Fitting a minibinder to FliS

The binder covers a helical face of FliS, a bacterial flagellar secretion chaperone, where leucines, isoleucines and aromatic residues lie among charged and polar side chains. Every structure and outcome here is computed, and none rests on a binding measurement.

Target: MTGPGQPDSYRKTQIDTATPETLILMLYDGALRFMGQAEEAFTERNMERISNLLVKIQAIFTELLTALDKEKGGEISTNLERLYLFFLEKLADANVRKDPEPMRQIRPLVEDLRNTWAEAIRIHAKNTGSPGQPPPPKPRLNVAA

Starting binder, 63 residues: MTRLEELKEKAKGFENDGVIQFGILFIAAFEQFLKRDDSEELRALVEEAVENVYEKLEREVSQ

Folding the sequences together gives this model.
């Protein structure tokens, strides 16, 4: 049931029922998980695994960047855009140089962003008083194929 | 009273404004980040982001 071989249908069902805000949280968690795996790959000196993992992390931040709604978020969304672009630059640098330090530099801030988003979702659910009411306006997840 | 404490006080009427609430959390987290990080490039970027969010929220809570 909860074993290591969880089926893909379980993950797909969770994604299909998640709010846009929790999907963003899942993206942050995925990036952090891949950063942990990339750290292992750096320790093993597995250059192909390093490259594959860093590319996956970059894809996640590209998705987050694309999901930003600058009209509704204003300066907050503009600053997130600048942070995501900085993260993408550092991840590319880590991959080109096969050096974990640029990834290590940004990882604590990615953790802080993830925790900030999780707390905002939690507070909004408490303040609305109504289960299932949409969370406050956030960068929308807008993935057109 | 710190700038963040003053902002939180002025924001008490805005508990259901998600942009203001996220912005306050953003400032709180990233001011703590600035206390522990020694990277010049990342620090400068985060300092600018925090200032920009402060300015936005202070305008919005002041009408």
């Amino acid at each position: 049931m909860t074993g290591p071989g969880q089926p893909d249908s379980y993950r797909k069902t969770q994604i299909d029922t998640a709010t846009p805000e929790t999907l963003i949280l899942m993206l942050y968690d995925g990036a952090l998980r891949f950063m942990g795996q990339a750290e292992e790959a750096f320790t093993e000196r597995n250059m192909e695994r390093i490259s594959n993992l860093l590319v996956k992390i970059q894809a996640i931040f590209t998705e987050l960047l694309t999901a930003l709604d600058k009209e509704k978020g204003g300066e907050i969304s503009t600053n997130l855009e600048r942070l995501y672009l900085f993260f993408l630059e550092k991840l590319a640098d880590a991959n080109v140089r096969k050096d974990p330090e640029p990834m290590r530099q940004i990882r604590p801030l990615v953790e802080d962003l993830r925790n900030t988003w999780a707390e905002a979702i939690r507070i909004h659910a408490k303040n609305t008083g109504s289960p299932g009411q949409p969370p406050p306006p956030k960068p929308r997840l807008n993935v057109a194929a | 009273m710190t700038r963040l404490e003053e902002l939180k006080e002025k924001a008490k009427g805005f508990e259901n404004d998600g942009v203001i609430q996220f912005g306050i959390l953003f400032i709180a987290a990233f001011e703590q980040f600035l206390k522990r990080d020694d990277s010049e490039e990342l620090r400068a970027l985060v300092e600018e982001a925090v200032e920009n969010v402060y300015e936005k929220l202070e305008r919005e809570v002041s009408q």

Each design makes replacements in the parent sequence, the best binder so far, and is compared with it.

In the binder's second helix, Phe30 lies against the target's Leu83, Leu109, Asp112 and Leu113, and Phe33 against Leu109. Loop residue Ser39 hydrogen-bonds to the target's Gln105. How does F30L/F33H/S39T affect the favourability of binding?

Prediction: It rises greatly, and this becomes the parent sequence. Leu30 only grazes Leu109, His33 retains that partner, and Thr39 both bonds to and rests against Gln105. The binder's Phe26 now reaches the target's Leu113, so a smaller neighbour may let the helix settle, though no replacement can be credited alone.

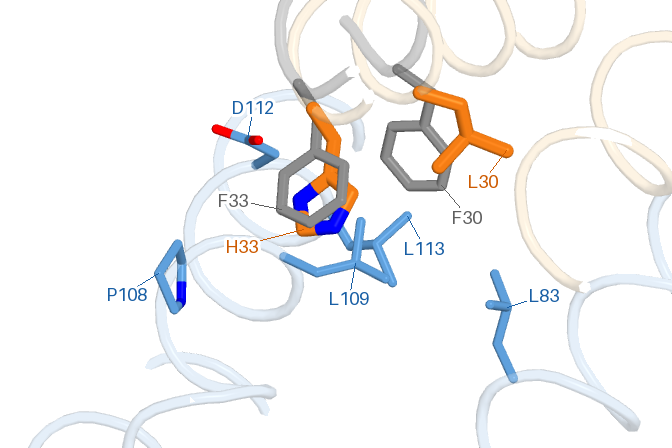
F30L/F33H near the target's Leu83, Leu109 and Asp112, with old side chains gray, new ones orange and target residues blue. Only one of the repeated predictions is pictured each time, with dashes for its possible hydrogen bonds; the text counts only contacts that most of the models share.

Ala49, in the binder's third helix, touches the target's Asn79. Does A49Q weaken or strengthen the grip?

Prediction: It weakens it greatly. No reliable pose emerges, perhaps because glutamine is too long and polar for this close approach.

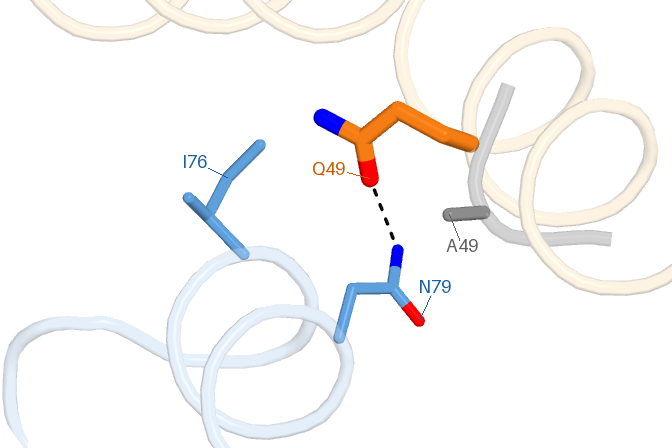
A49Q beside the target's Ile76 and Asn79.

In a binder loop, Glu15 has no lasting partner and Asn16 brushes the target's Asn127 and Thr128. Third-helix Val53 rests on the target's Ile76. What does E15L/N16H/V53K do to recognition?

Prediction: Recognition suffers badly, and the binder cannot be placed with confidence. A charge beside nonpolar Ile76 is one possible cause.

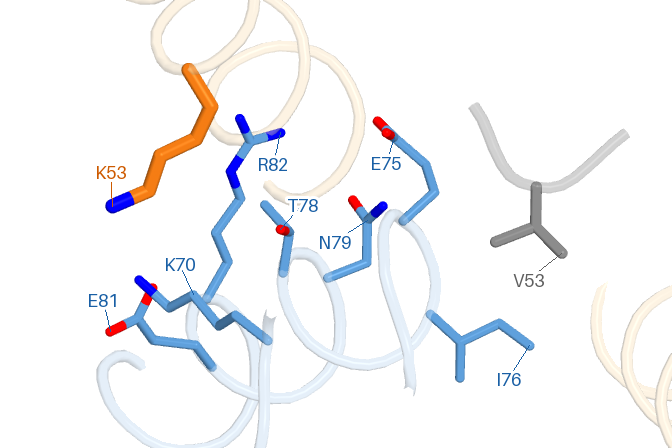
V53K, laid onto the parent's pose, near the target's Glu75, Ile76 and Asn79.

The binder's Phe22, in the second helix, nestles against the target's Ile76, Thr116, Trp117 and Pro131. Does F22E weaken the interaction?

Prediction: Yes, severely. Glu22 leaves those partners for Ala120 and Pro136. A carboxylate is costly to bury and probably cannot replace the ring in this largely hydrophobic site.

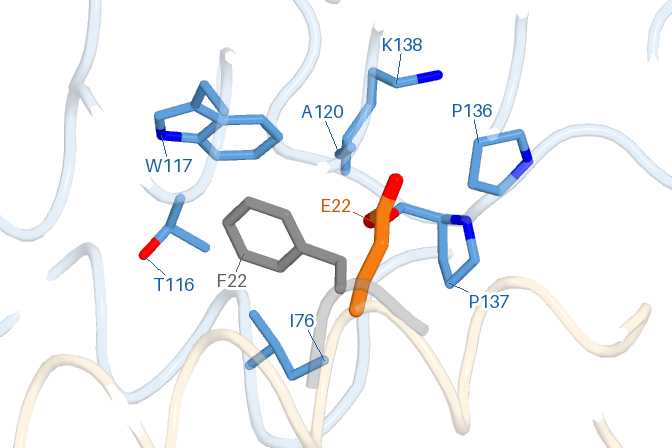
F22E with the target's Ile76, Trp117, Ala120 and Pro136.

Along the same helix from Phe22, the binder's Phe26 meets the target's Leu80, Leu83 and Leu113, and His33 meets Leu109. How does F22V/F26L/H33R affect binding?

Prediction: Binding becomes far less favourable, with no dependable pose. Removing both rings may leave too little nonpolar packing, although Arg33 could also contribute.

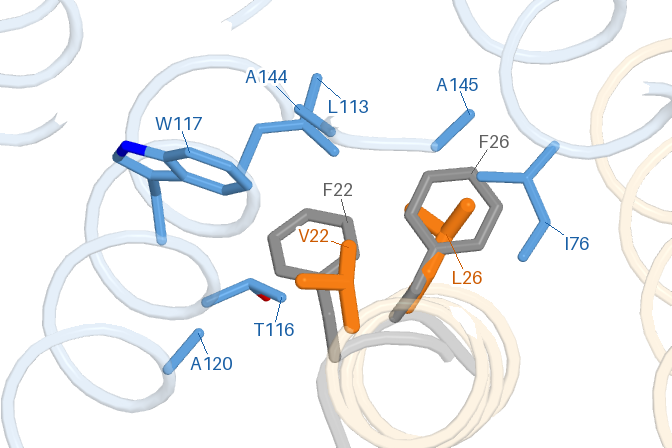
F22V/F26L near the target's Ile76, Leu113 and Trp117.

In the binder's second helix, Gln21 lacks a steady partner and Ala29 skims the target's Asp112 and Thr116. Third-helix Glu41 touches the target's Phe86 and pairs with Lys90, though near like-charged Glu89. Is the grip stronger or weaker with Q21E/A29F/E41A?

Prediction: Weaker. Glu21 hydrogen-bonds to the target's His124 and Asn127, and Phe29 reaches Leu109, Asp112 and Leu113. However, Ala41 loses contact, the salt bridge from binder Arg36 to target Asp112 breaks, and so does the hydrogen bond from binder Asn52 to target Asn79. These losses may outweigh the gains.

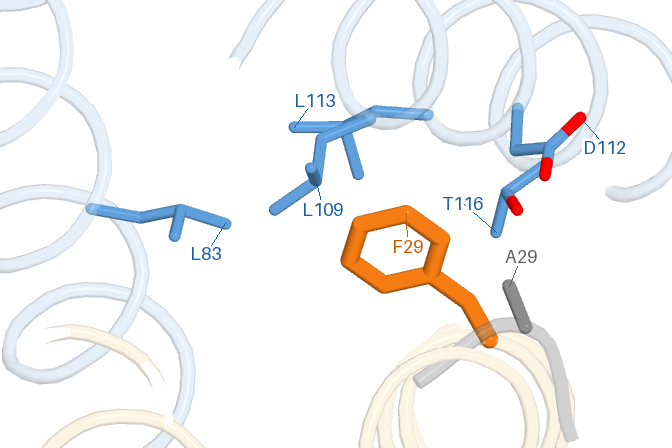
A29F beside the target's Leu109, Asp112 and Leu113.

Val19, early in the binder's second helix, touches the target's Pro131. How well does a V19S binder recognise FliS?

Prediction: Far less well. Ser19 only brushes Ile76, Pro136 and Pro137, and the binder shifts, losing distant contacts with the target's Phe86, Gln105 and Asp112. Valine's nonpolar bulk may help hold this end in place.

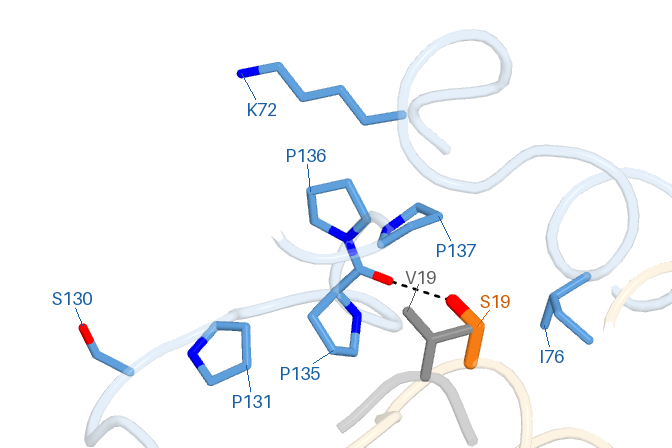
V19S near the target's Ile76, Pro131 and Pro136.

The binder's second-helix Leu25 lies on the target's Glu119 and Ala120. Its loop residue Arg36 touches Pro108 and pairs with Asp112, while third-helix Lys56 leans on Glu75. Does L25N/R36K/K56N loosen the interaction?

Prediction: Yes, sharply, leaving no trustworthy pose. All three side chains get shorter, so lost reach and packing are plausible causes.

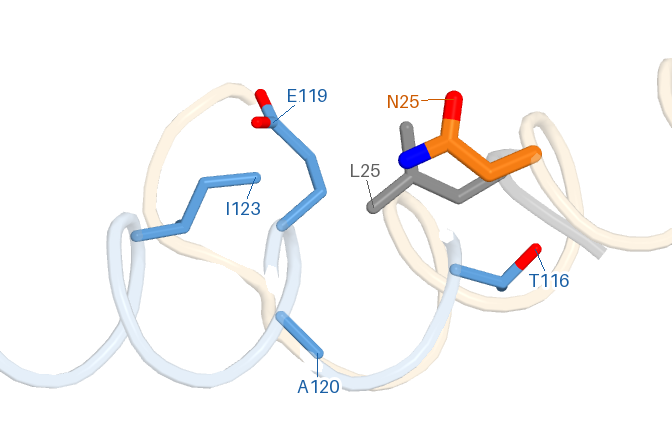
L25N with the target's Glu119, Ala120 and Ile123.

The binder's Asn16 grazes the target's Asn127 and Thr128, Val19 touches Pro131, and Phe26 sits among Leu80, Leu83 and Leu113. What happens to binding with N16D/V19Y/F26M?

Prediction: It becomes much less favourable. Asp16 brushes Asn127, Tyr19 meets Gly73 and Ile76 and bonds to the Glu75 backbone, and Met26 touches Asn79 and Leu80. The binder's Val53 loses Ile76, possibly displaced by the bulky tyrosine.

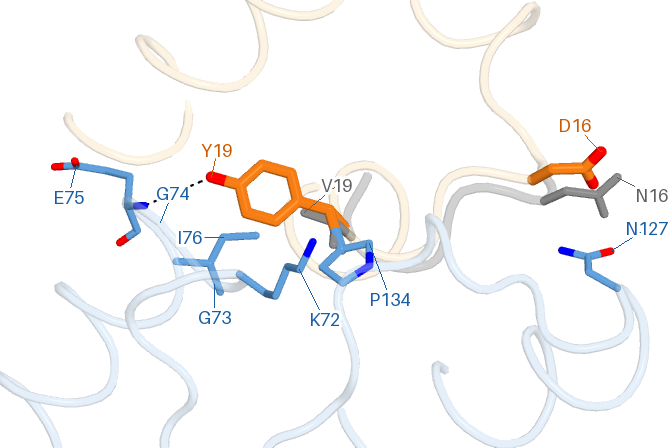
V19Y/N16D near the target's Gly73, Glu75, Ile76 and Asn127.

The binder's Ala49 still faces the target's Asn79. Which way does A49V move the grip?

Prediction: It strengthens it, and the replacement joins the parent sequence. Val49 keeps Asn79 and adds Leu83, while the binder's Glu48 settles against the target's Arg82, though Thr39 loses its hydrogen bond to the target's Gln105. Compact, nonpolar valine seems to fill a space that glutamine does not suit.

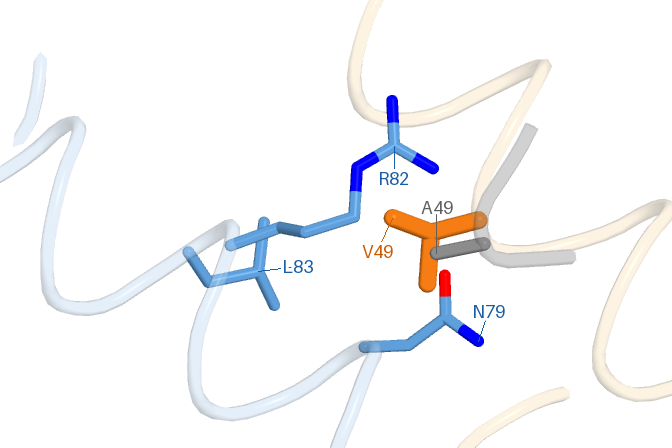
A49V with the target's Asn79, Arg82 and Leu83.

Gly18, in the binder's second helix, has no regular partner. Phe26 contacts the target's Leu80, Leu83 and Leu113, and Val53 its Ile76 and Asn79. How does G18Q/F26E/V53L change recognition?

Prediction: It deteriorates greatly, and no convincing pose is found. A negative charge among leucines is the likeliest culprit, but it is not tested alone.

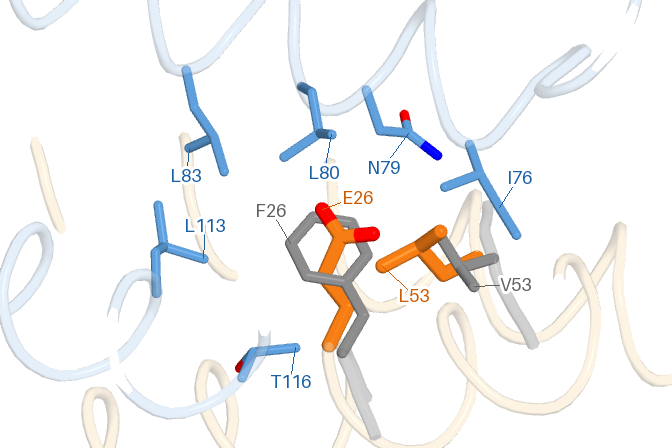
F26E/V53L near the target's Ile76, Leu80, Leu83 and Leu113.

With Phe26 still on those leucines, consider the binder's third helix, where Glu40 makes no stable contact and Lys56 lies along the target's Glu75 and Ile76. Does F26L/E40P/K56F weaken the interaction?

Prediction: No, it tightens, and all three replacements are carried forward. Leu26 lightly touches Leu80, Leu113 and Thr116, Pro40 has no steady partner, and Phe56 keeps Glu75 and Ile76. The binder's His33 gains a hydrogen bond to the target's Asp112. Phenylalanine may cover Ile76 better and proline may steady the start of the helix, but the contacts do not settle the cause.

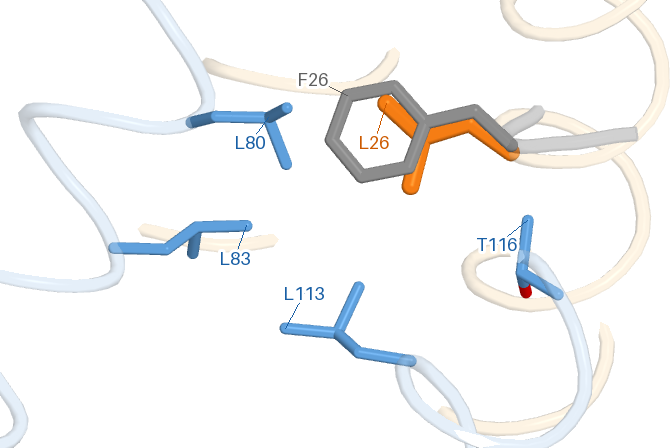
F26L among the target's Leu80, Leu83, Leu113 and Thr116.

The binder's Val53 sits against the target's Ile76 and Asn79. How does V53R affect the favourability of binding?

Prediction: It falls steeply. Arg53 keeps Ile76, forms a salt bridge with Glu75 and hydrogen-bonds to Asn79. Yet the binder's Leu25, His33 and Phe56 lose interactions with the target's Ile123, Asp112 and Glu75, respectively, suggesting that the long side chain disturbs the wider fit.

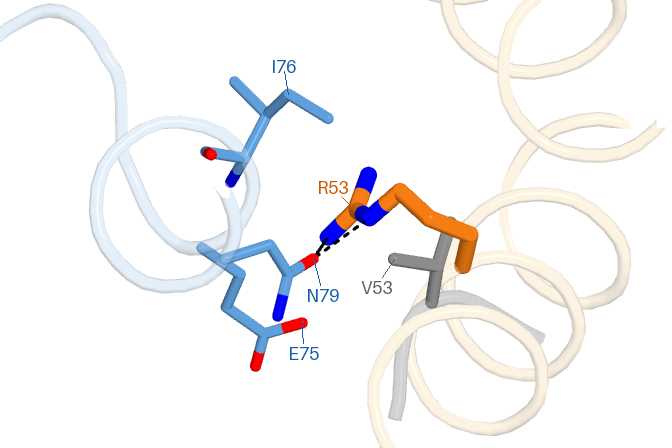
V53R beside the target's Glu75, Ile76 and Asn79.

The binder's His33 rests on the target's Pro108 and Leu109 and bonds to Asp112. Phe56 covers Glu75 and Ile76, while Asn16 skims Asn127 and Thr128. Does N16H/H33K/F56R help or hurt the grip?

Prediction: It hurts it greatly. His16 meets Asn127, but Lys33 retains only Leu109 and Arg56 finds no steady partner. Flexible cations appear to be poor substitutes for the rings, even with acidic residues nearby.

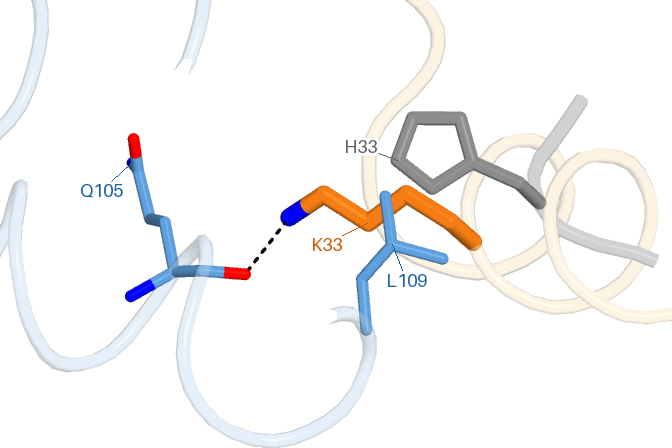
H33K, with the old binder laid onto the new pose, near the target's Gln105 and Leu109.

The binder's Glu15 brushes the target's Asn127, Val19 now lies on Gly73 and Ile76, and His33 holds Pro108, Leu109 and Asp112. What does E15S/V19A/H33I mean for recognition?

Prediction: It is much poorer. Ser15 gains a backbone hydrogen bond to Asn127, but Ala19 only grazes Ile76, and Ile33 touches Leu109 and Asp112 without hydrogen bonding. Thinner packing and the missing bond may both matter.

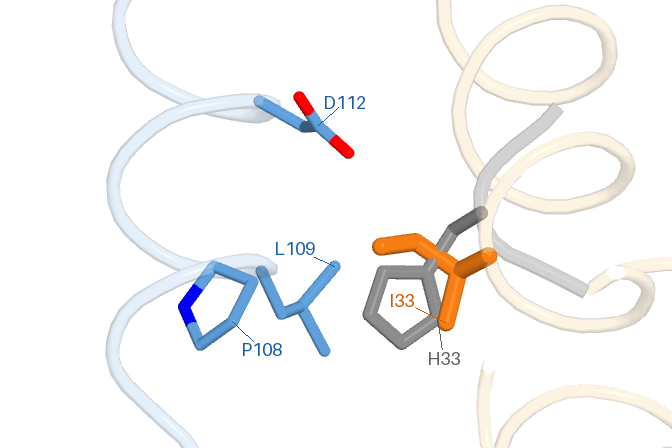
H33I with the target's Pro108, Leu109 and Asp112.

In the binder's third helix, Asn52 hydrogen-bonds to the target's Asn79, Phe56 covers Glu75 and Ile76, and Leu57 just reaches Ile76. Is the interaction weakened by N52M/F56Y/L57N?

Prediction: Yes, greatly, and the pose is uncertain. Methionine cannot reproduce asparagine's hydrogen bond, and the other replacements add polarity near Ile76, so either effect could contribute.

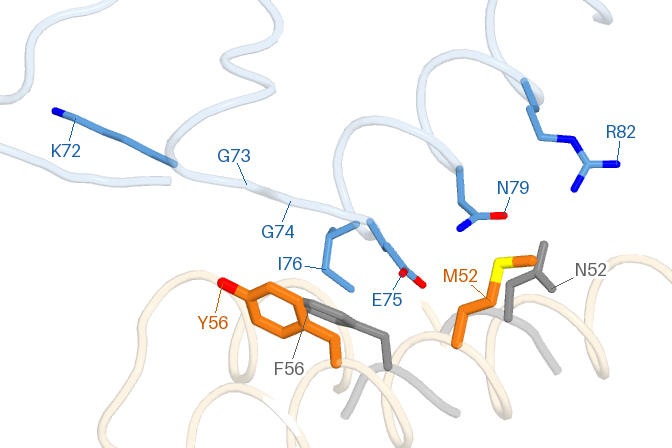
N52M/F56Y, laid onto the parent's pose, near the target's Glu75, Ile76 and Asn79.

The best design overall carries F26L/F30L/F33H/S39T/E40P/A49V/K56F. It is predicted to bind far better than the starting binder, with a confidently modelled interface.

Final binder: MTRLEELKEKAKGFENDGVIQFGILLIAALEQHLKRDDTPELRALVEEVVENVYEFLEREVSQ

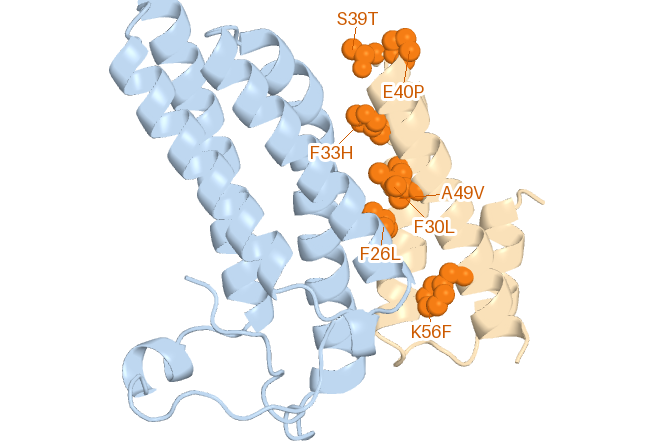
The final complex, with the target pale blue, the binder pale orange and side chains that differ from the start as orange spheres.

The predictions favor nonpolar cover around the target's Ile76, supplied by the binder's Val19, Phe22, Val53 and Phe56, with Phe22 also reaching Leu80, Thr116 and Trp117. Nearby, compact Val49 suits the target's Asn79 and Leu83. The binder's Leu25 covers Ala120 and Ile123, and its Leu42 and Leu45 cover Phe86, although these leucines are never replaced singly. Leucine serves at binder positions 26 and 30, with histidine at 33, each introduced in combination.

Polar pairs complete the modelled interface: the binder's His33 and Arg36 with the target's Asp112, Glu41 with Lys90, Glu48 with Arg82, Asn52 with Asn79, and Arg59 with Glu75.

The clearest replacements to avoid, each unfavourable alone in the predictions, are serine at binder position 19, glutamate at 22, glutamine at 49 and arginine at 53. On this surface, well-sized nonpolar side chains are favored over a new salt bridge or hydrogen bond that disturbs existing contacts.